Variants of a minibinder against micrococcal nuclease

The target is micrococcal nuclease from Seinonella peptonophila.

Target sequence: MKVHQRERVKLLTVTDGDTIVVNWHGKRERVRLLLIDSPEMNYSLKDSSPDPYAFEAKIFLENELLLAETIELEFDSQQRDNHGRLLAHLFADGKNVNLALLDEGLARYAFEFAEYKYSADYKEAERKAKEKKRNIWSRENYVTQRGFYNPQPKRIMRLR

Starting binder sequence: MTLAELKERVRRLQKELVAVYQKTMAEAVKAPGSPLHQELERQLDATQAEFKQAIRDREEARQ

Co-folded model of the target and the binder:
């Protein structure tokens, strides 16, 4: 295998803990971080709060990327999903950010539909975060096989 | 401030922002609109503004 495929990008915005927007080859591209799933910010649910740890995951990802000199994407088995988003392992100054989110317990391992380069590393990071009850793993029955169990997001009126 | 010091300030403010956010959400559920909830909302806004400013300061120094 030739490892020559990390593509430099410029960060435009962090949408949530598993989705960013970049400039790549002069084009605005949405990027979905491979093999991880973070809690939902619930932007489209009027007057709803983010799911538990969604804000924390977004801020962690923002911190990692905004402090980096170099941000890179590494593609794997499939470059784009059915929605046209780039699917990538994300690197900040050579540090694997998908892995860091799992290690911090700010994302769950998910969506392994093919063979992926870092799958074993990601599973181990998730296992350690779960064992230590980090963040999403500190909430009983919150992480499920299908995502995050938050059946009725609290209606929270931000006072402004 | 050095670039290293600016980076450390961003990291510190990120932790403060998360802490204030969590307190604000807990109080918003427990006692929406209470004096404590109102104060935590103000602290959250202030900390978020400081975090954004720290990011801008670090980016400016990097250029």
């Amino acid at each position: 295998m030739k490892v020559h495929q990390r593509e430099r990008v410029k960060l435009l915005t962090v949408t949530d803990g598993d989705t960013i927007v970049v400039n790549w080859h002069g084009k605005r591209e949405r990027v979905r971080l491979l093999l991880i799933d973070s809690p939902e910010m619930n932007y489209s649910l009027k007057d709803s709060s983010p799911d538990p740890y969604a804000f924390e995951a977004k801020i962690f990802l923002e911190n990692e990327l905004l402090l980096a000199e170099t941000i890179e994407l590494e593609f794997d088995s499939q470059q784009r999903d059915n929605h046209g988003r780039l699917l990538a392992h994300l690197f900040a100054d050579g540090k694997n950010v998908n892995l860091a989110l799992l290690d911090e317990g700010l994302a769950r391992y998910a969506f392994e539909f093919a063979e992926y380069k870092y799958s074993a590393d990601y599973k181990e990071a998730e296992r350690k975060a779960k064992e230590k009850k980090r963040n999403i793993w500190s909430r009983e029955n919150y992480v499920t096989q299908r995502g995050f169990y938050n059946p009725q997001p609290k209606r929270i009126m931000r006072l402004r | 401030m050095t670039l290293a010091e600016l980076k450390e300030r961003v990291r510190r403010l990120q932790k403060e922002l998360v802490a204030v956010y969590q307190k604000t959400m807990a109080e918003a559920v427990k006692a929406p609109g209470s004096p404590l909830h109102q104060e935590l909302e103000r602290q959250l806004d202030a900390t978020q503004a400081e975090f954004k400013q720290a990011i801008r300061d670090r980016e400016e120094a990097r250029q």

All structures and binding outcomes described here are computed predictions rather than measurements.

1. The Y21N swap replaces Tyr21, on the binder's first helix, whose ring rests against target Phe55 and Glu56. The mutant's affinity is estimated to be far lower than that of the parent sequence, meaning the best design so far, which changes only when a mutant outranks it. No reliable binding position emerges. The short amide of asparagine probably cannot replace the broad, flat ring.

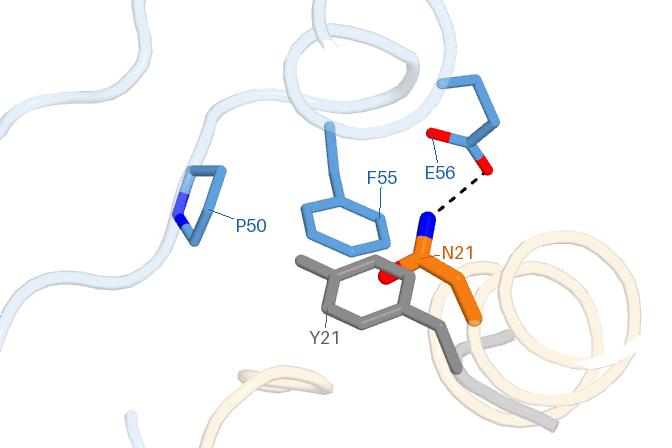
The Y21N site, with the old side chain in gray, the new one in orange, and target Pro50, Phe55 and Glu56 in blue. Only one of the repeated predictions is pictured each time, with dashes for its possible hydrogen bonds; the text follows the consensus of the predictions, so the two can differ.

2. E41I alters Glu41 on the binder's second helix, which lies against target Arg158 and Leu159 and forms a salt bridge with the arginine. The swap is predicted to be neutral for binding and is not kept. Ile41 meets target Met157 instead, binder Tyr21 reaches target Leu159, and binder Asp45 loses its bridge to Arg158. This target loop may be adaptable enough to trade charge pairing for nonpolar contact.

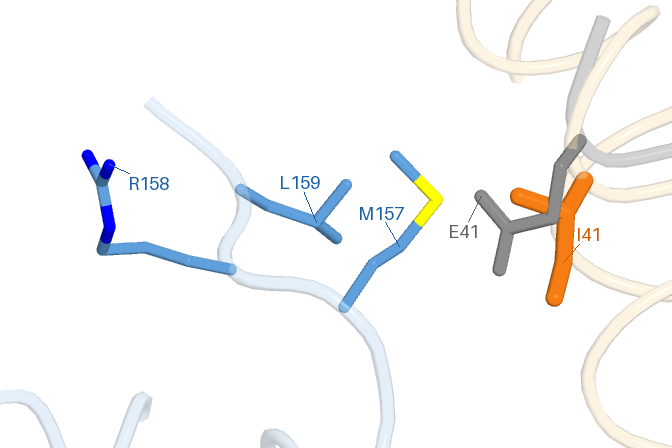
E41I with target Met157, Arg158 and Leu159.

3. L17F changes Leu17, a first-helix residue that sits against target Phe55 and Ile59. According to the model, the swap likely diminishes binding, so leucine stays. The mutant cannot be placed on the target with confidence. Both side chains are hydrophobic, which suggests that the larger, more rigid ring fits this patch less well.

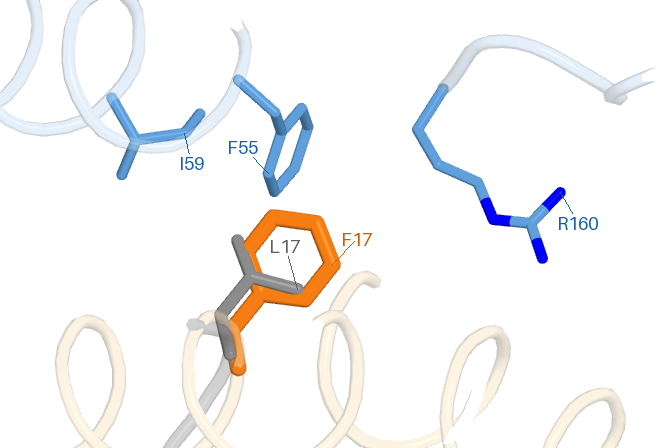
L17F with target Phe55, Ile59 and Arg160.

4. L44R puts arginine in place of second-helix Leu44, which only grazes target Arg158. In the prediction, the mutant behaves as a severely compromised binder relative to the parent sequence. Its position on the target is uncertain. A positive charge beside Arg158 would plausibly repel it, so even a lightly contacting site can restrict the choice of side chain.

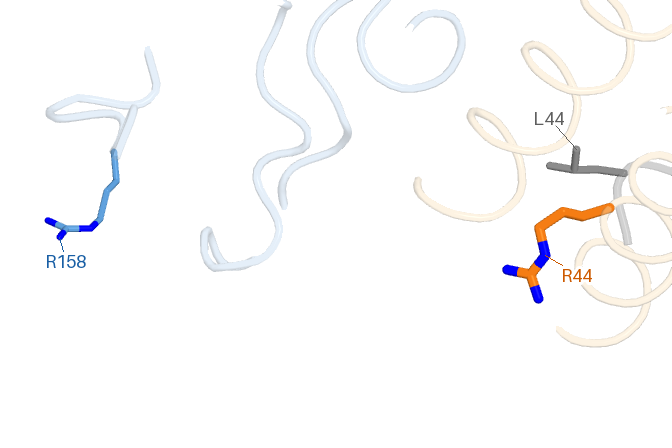
L44R with target Arg158.

5. L3Y replaces Leu3, near the start of the binder's first helix and in marginal contact with target Glu69. The computed call is worse than the parent sequence, and the swap is dropped. No dependable complex is obtained, and the slight original contact does not explain the loss.

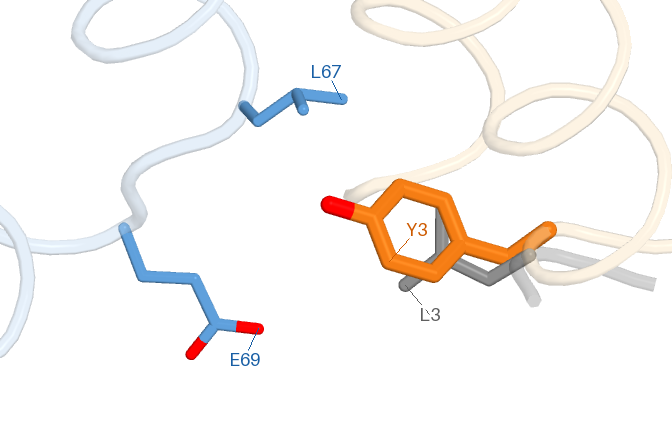
L3Y with target Leu67 and Glu69.

6. D45Q removes the charge of second-helix Asp45, which forms salt bridges with target Arg158 and Arg160. The estimated affinity is close to that of the parent sequence, which is retained. Gln45 just brushes target Met157, and binder Glu41 leaves Arg158. Binder Glu41 and Leu44 now lean on Met157 and binder Tyr21 on target Leu159, while binder Arg62 packs less closely with target Glu69. The new packing may offset the lost bridges.

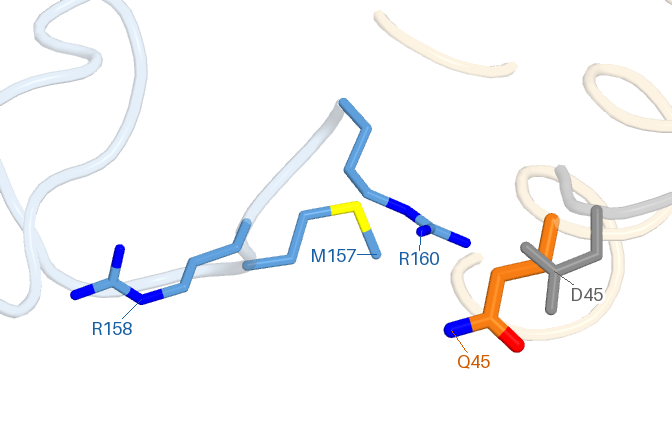
D45Q with target Met157, Arg158 and Arg160.

7. I55Y exchanges second-helix Ile55, which rests on target Leu66, for tyrosine. The predicted verdict is destabilizing for binding, and isoleucine remains. With no trustworthy placement of the mutant, its contacts are unknown. A compact aliphatic side chain may suit Leu66 better than a long ring with a polar tip.

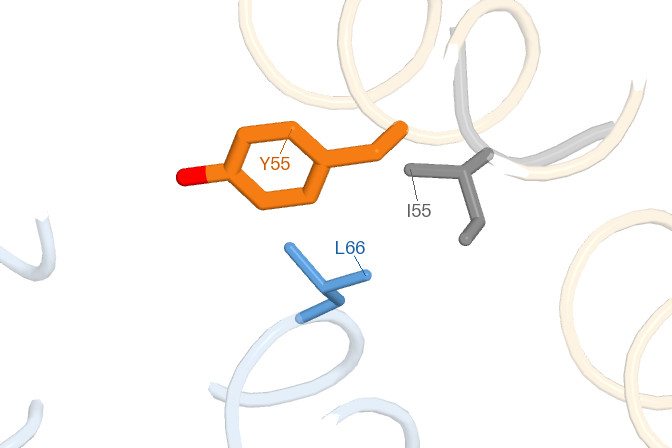
I55Y with target Leu66.

8. Y21I substitutes a branched aliphatic side chain for the binder ring that covers target Phe55 and Glu56. The model indicates that this likely weakens binding greatly, so the parent sequence stands. The bound arrangement is unresolved. Hydrophobic character alone appears insufficient here, perhaps because isoleucine lacks the reach and flat face of a ring.

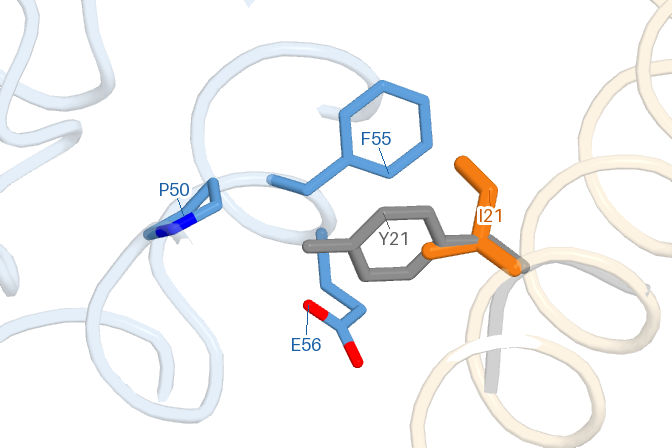
Y21I laid onto the parent's pose, with target Pro50, Phe55 and Glu56.

9. Q38M changes second-helix Gln38, which touches target Leu159. The mutant is modelled as a binder equivalent to the parent sequence and is not carried forward. Met38 makes no consistent target contact, while binder Glu41 gains a salt bridge to target Arg160 and binder Leu44 settles against the same arginine. The glutamine's contact thus seems dispensable or readily compensated.

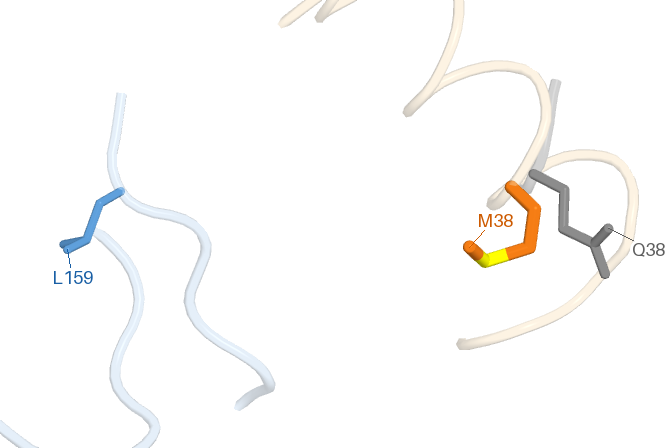
Q38M with target Leu159.

10. D45N replaces binder Asp45, the charge partner of target Arg158 and Arg160, with a neutral amide of similar size. The predicted call is no difference, leaving the parent sequence in place. Asn45 has no lasting contact with the target, and binder Glu41 loses both its packing and its bridge with Arg158. Together with D45Q, this suggests that these bridges add little, as is common for ion pairs exposed to water.

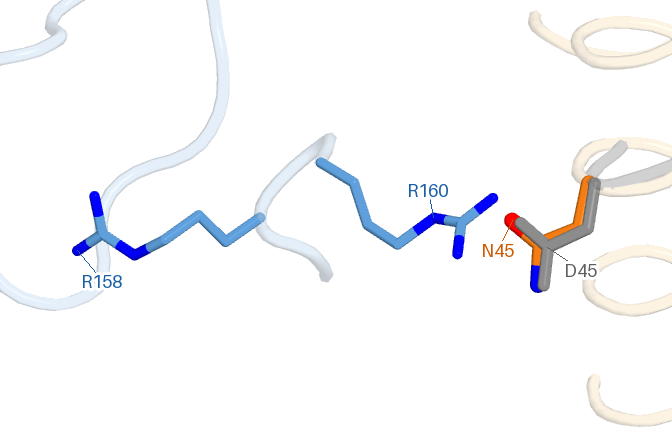
D45N with target Arg158 and Arg160.

11. V18Y enlarges first-helix Val18, which sits against target Glu56. Affinity is estimated to fall far below that of the parent sequence, and valine is kept. The prediction settles on no convincing complex. Tyrosine is probably too bulky for a position where the binder's helix runs close to the target's.

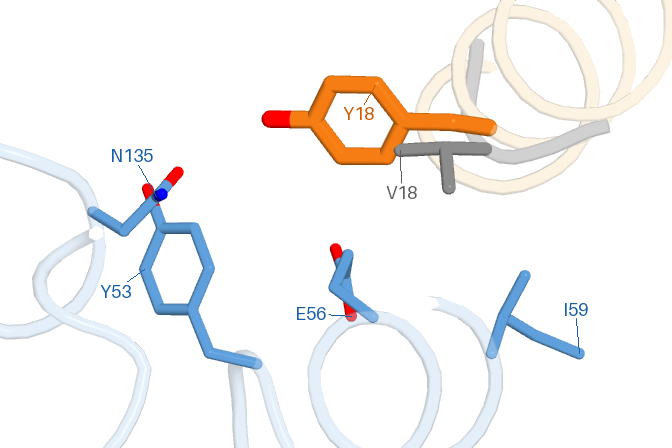
V18Y laid onto the parent's pose, with target Tyr53, Glu56, Ile59 and Asn135.

12. Y21L places leucine where binder Tyr21 meets target Phe55 and Glu56. The swap is computed to destabilize binding, though less severely than Y21N or Y21I, and is set aside. The mutant has no well-defined position on the target. Leucine may fill part of the ring's space and generally suits a helix better than asparagine or isoleucine, but it offers no aromatic face to Phe55.

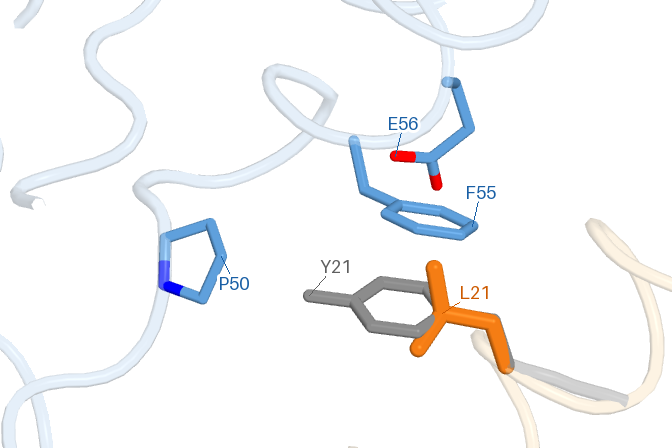
Y21L laid onto the parent's pose, with target Pro50, Phe55 and Glu56.

13. Q22K introduces a positive charge at first-helix Gln22, which hydrogen-bonds to target Glu56. By the model's account, it likely diminishes binding sharply, and the parent sequence is unchanged. No new contacts can be assigned with confidence. Although lysine could in principle pair with glutamate, the site may depend on the length and hydrogen-bonding geometry of the amide.

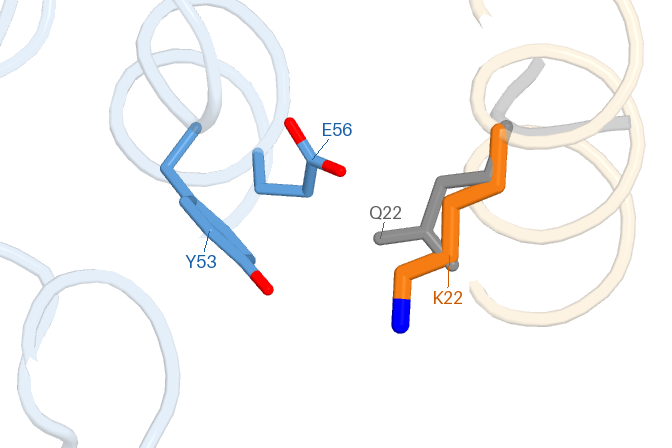
Q22K with target Tyr53 and Glu56.

14. E41D shortens binder Glu41, which contacts target Leu159 and pairs with target Arg158. The mutant is predicted to behave much like the parent sequence and is not adopted. Asp41 keeps the packing and salt bridge with Arg158, and exchanges packing against Leu159 for a hydrogen bond to its backbone. As with E41I, the loop appears to accommodate different side chains.

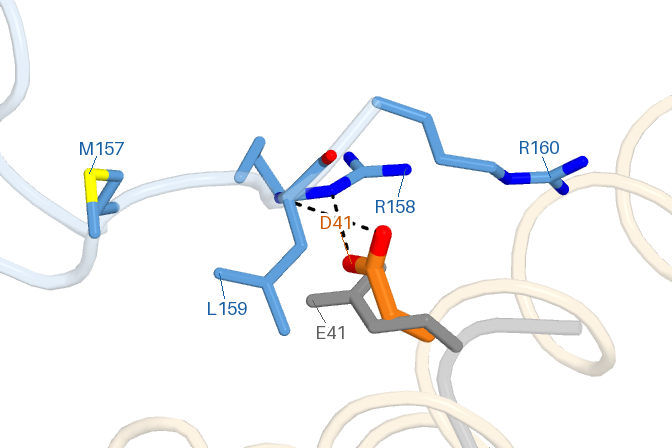
E41D with target Met157, Arg158, Leu159 and Arg160.

15. Q14A trims first-helix Gln14, which lies against target Ile59 and Asn63, to a methyl side chain. The computed call is far better, and this mutant becomes the parent sequence. Ala14 still touches Asn63. Binder Val18 gains contact with Ile59 as binder Phe51 largely loses it, and binder Glu41 adds a hydrogen bond to the backbone of target Leu159. Alanine probably lets the helices seat together without crowding or burying a polar amide, and it also favors helix formation.

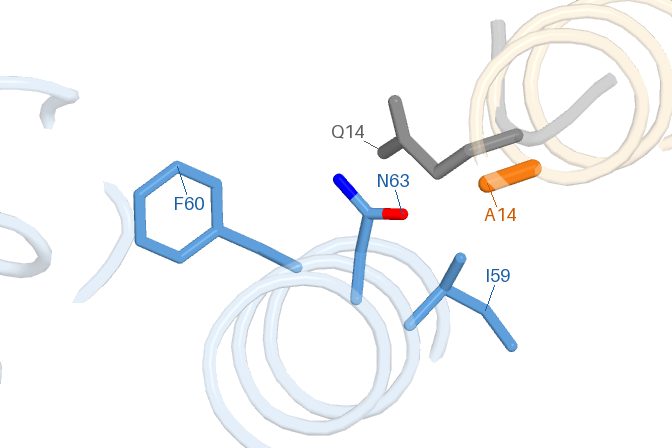
Q14A with target Ile59, Phe60 and Asn63.

16. F51Y, made on the Q14A parent sequence, adds a hydroxyl to second-helix Phe51, whose ring only skims target Ile59 and Glu62. Affinity is estimated to be higher, and the swap is carried forward. Tyr51 hydrogen-bonds to target Glu62 and Asn63. These bonds apparently outweigh losses at the target loop, where binder His37 leaves Leu159 and binder Glu41 and Asp45 give up their bridges to Arg158.

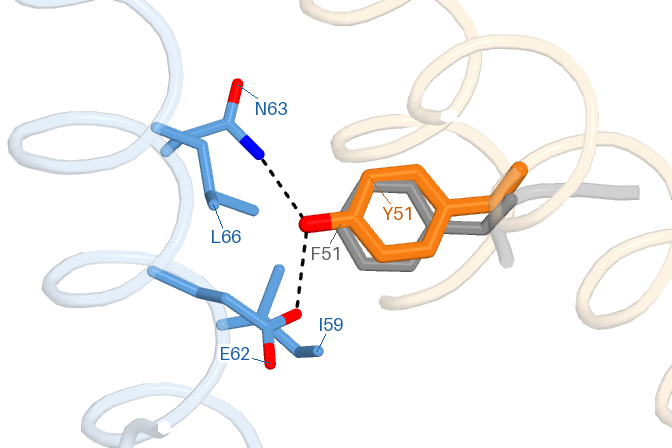
F51Y with target Ile59, Glu62, Asn63 and Leu66.

17. R58F is made on Q14A+F51Y, where second-helix Arg58 lies along target Leu67, hydrogen-bonds to the target backbone at Leu66 and Leu67, and pairs with target Glu69. The predicted verdict is stabilizing for binding, and the swap joins the parent sequence. Phe58 keeps only the packing against Leu67. Elsewhere, binder Val29 meets target Ile156, binder His37 returns to target Leu159, and binder Glu41 regains its bridge to target Arg158. Covering a leucine with a nonpolar ring may be worth more than polar bonds that compete with water.

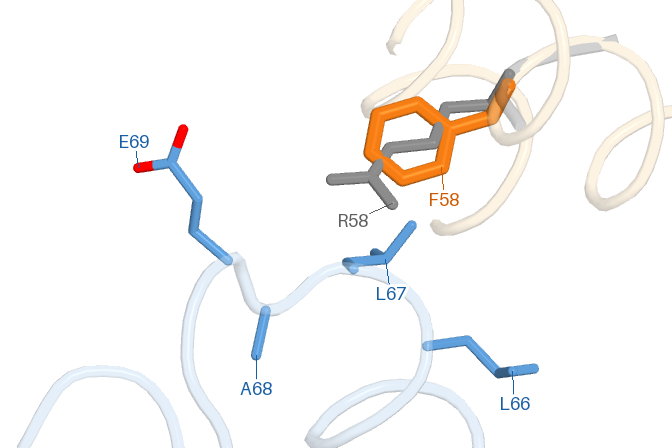
R58F with target Leu66, Leu67, Ala68 and Glu69.

18. Y21H, made on Q14A+F51Y+R58F, puts a smaller ring where binder Tyr21 contacts target Phe55 and Glu56. The model suggests that it likely has little effect on binding, and tyrosine is retained. His21 stays against Phe55 but not Glu56, while packing is lost between binder Val29 and target Ile156 and between binder Glu41 and target Arg158. A flat aromatic ring seems to be what matters, although the other swaps at this position are made on a different parent sequence, which limits the comparison.

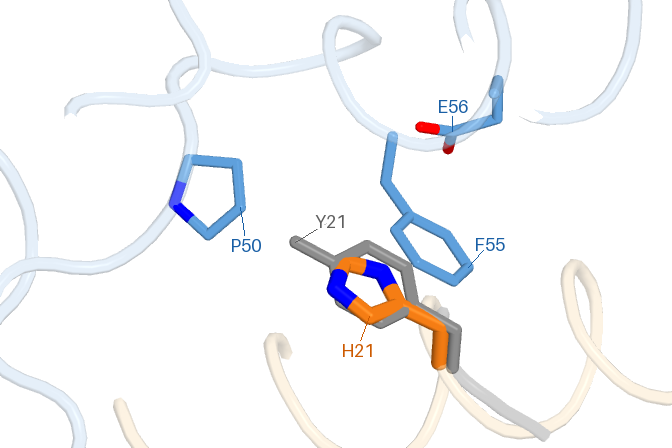
Y21H with target Pro50, Phe55 and Glu56.

The best design overall is Q14A+F51Y+R58F, which has a confidently modelled interface and is predicted to bind far better than the starting design.

Final binder sequence: MTLAELKERVRRLAKELVAVYQKTMAEAVKAPGSPLHQELERQLDATQAEYKQAIRDFEEARQ

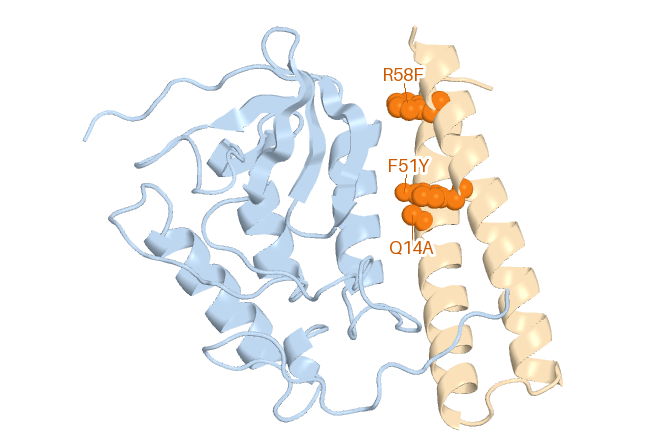
The whole final complex, with the target in pale blue, the binder in pale orange, and the side chains that differ from the start as orange spheres.

The predictions favor a binder that fits closely along the target's helical surface from Phe55 to Leu67. On the binder's first helix, this means a small residue, alanine, at position 14 opposite target Asn63, and modest aliphatic side chains, Leu17 and Val18, around target Ile59. Position 21 appears to need a ring against target Phe55, with tyrosine and histidine comparable in the best design, and Gln22 supplies a neutral hydrogen-bonding partner for target Glu56. On the second helix, the predictions favor Tyr51, whose hydroxyl reaches target Glu62 and Asn63, and the hydrophobic pair Ile55 and Phe58 over target Leu66 and Leu67.

The target loop from Met157 to Arg160 appears less selective. Binder positions 38, 41 and 45 accept the swaps tried with little predicted change, even when salt bridges disappear. The predictions do disfavor arginine at binder position 44, beside that positively charged loop, and lysine at position 22. They also weigh against non-aromatic replacements at position 21 and bulky aromatic rings in place of the aliphatic residues at positions 3, 17, 18 and 55.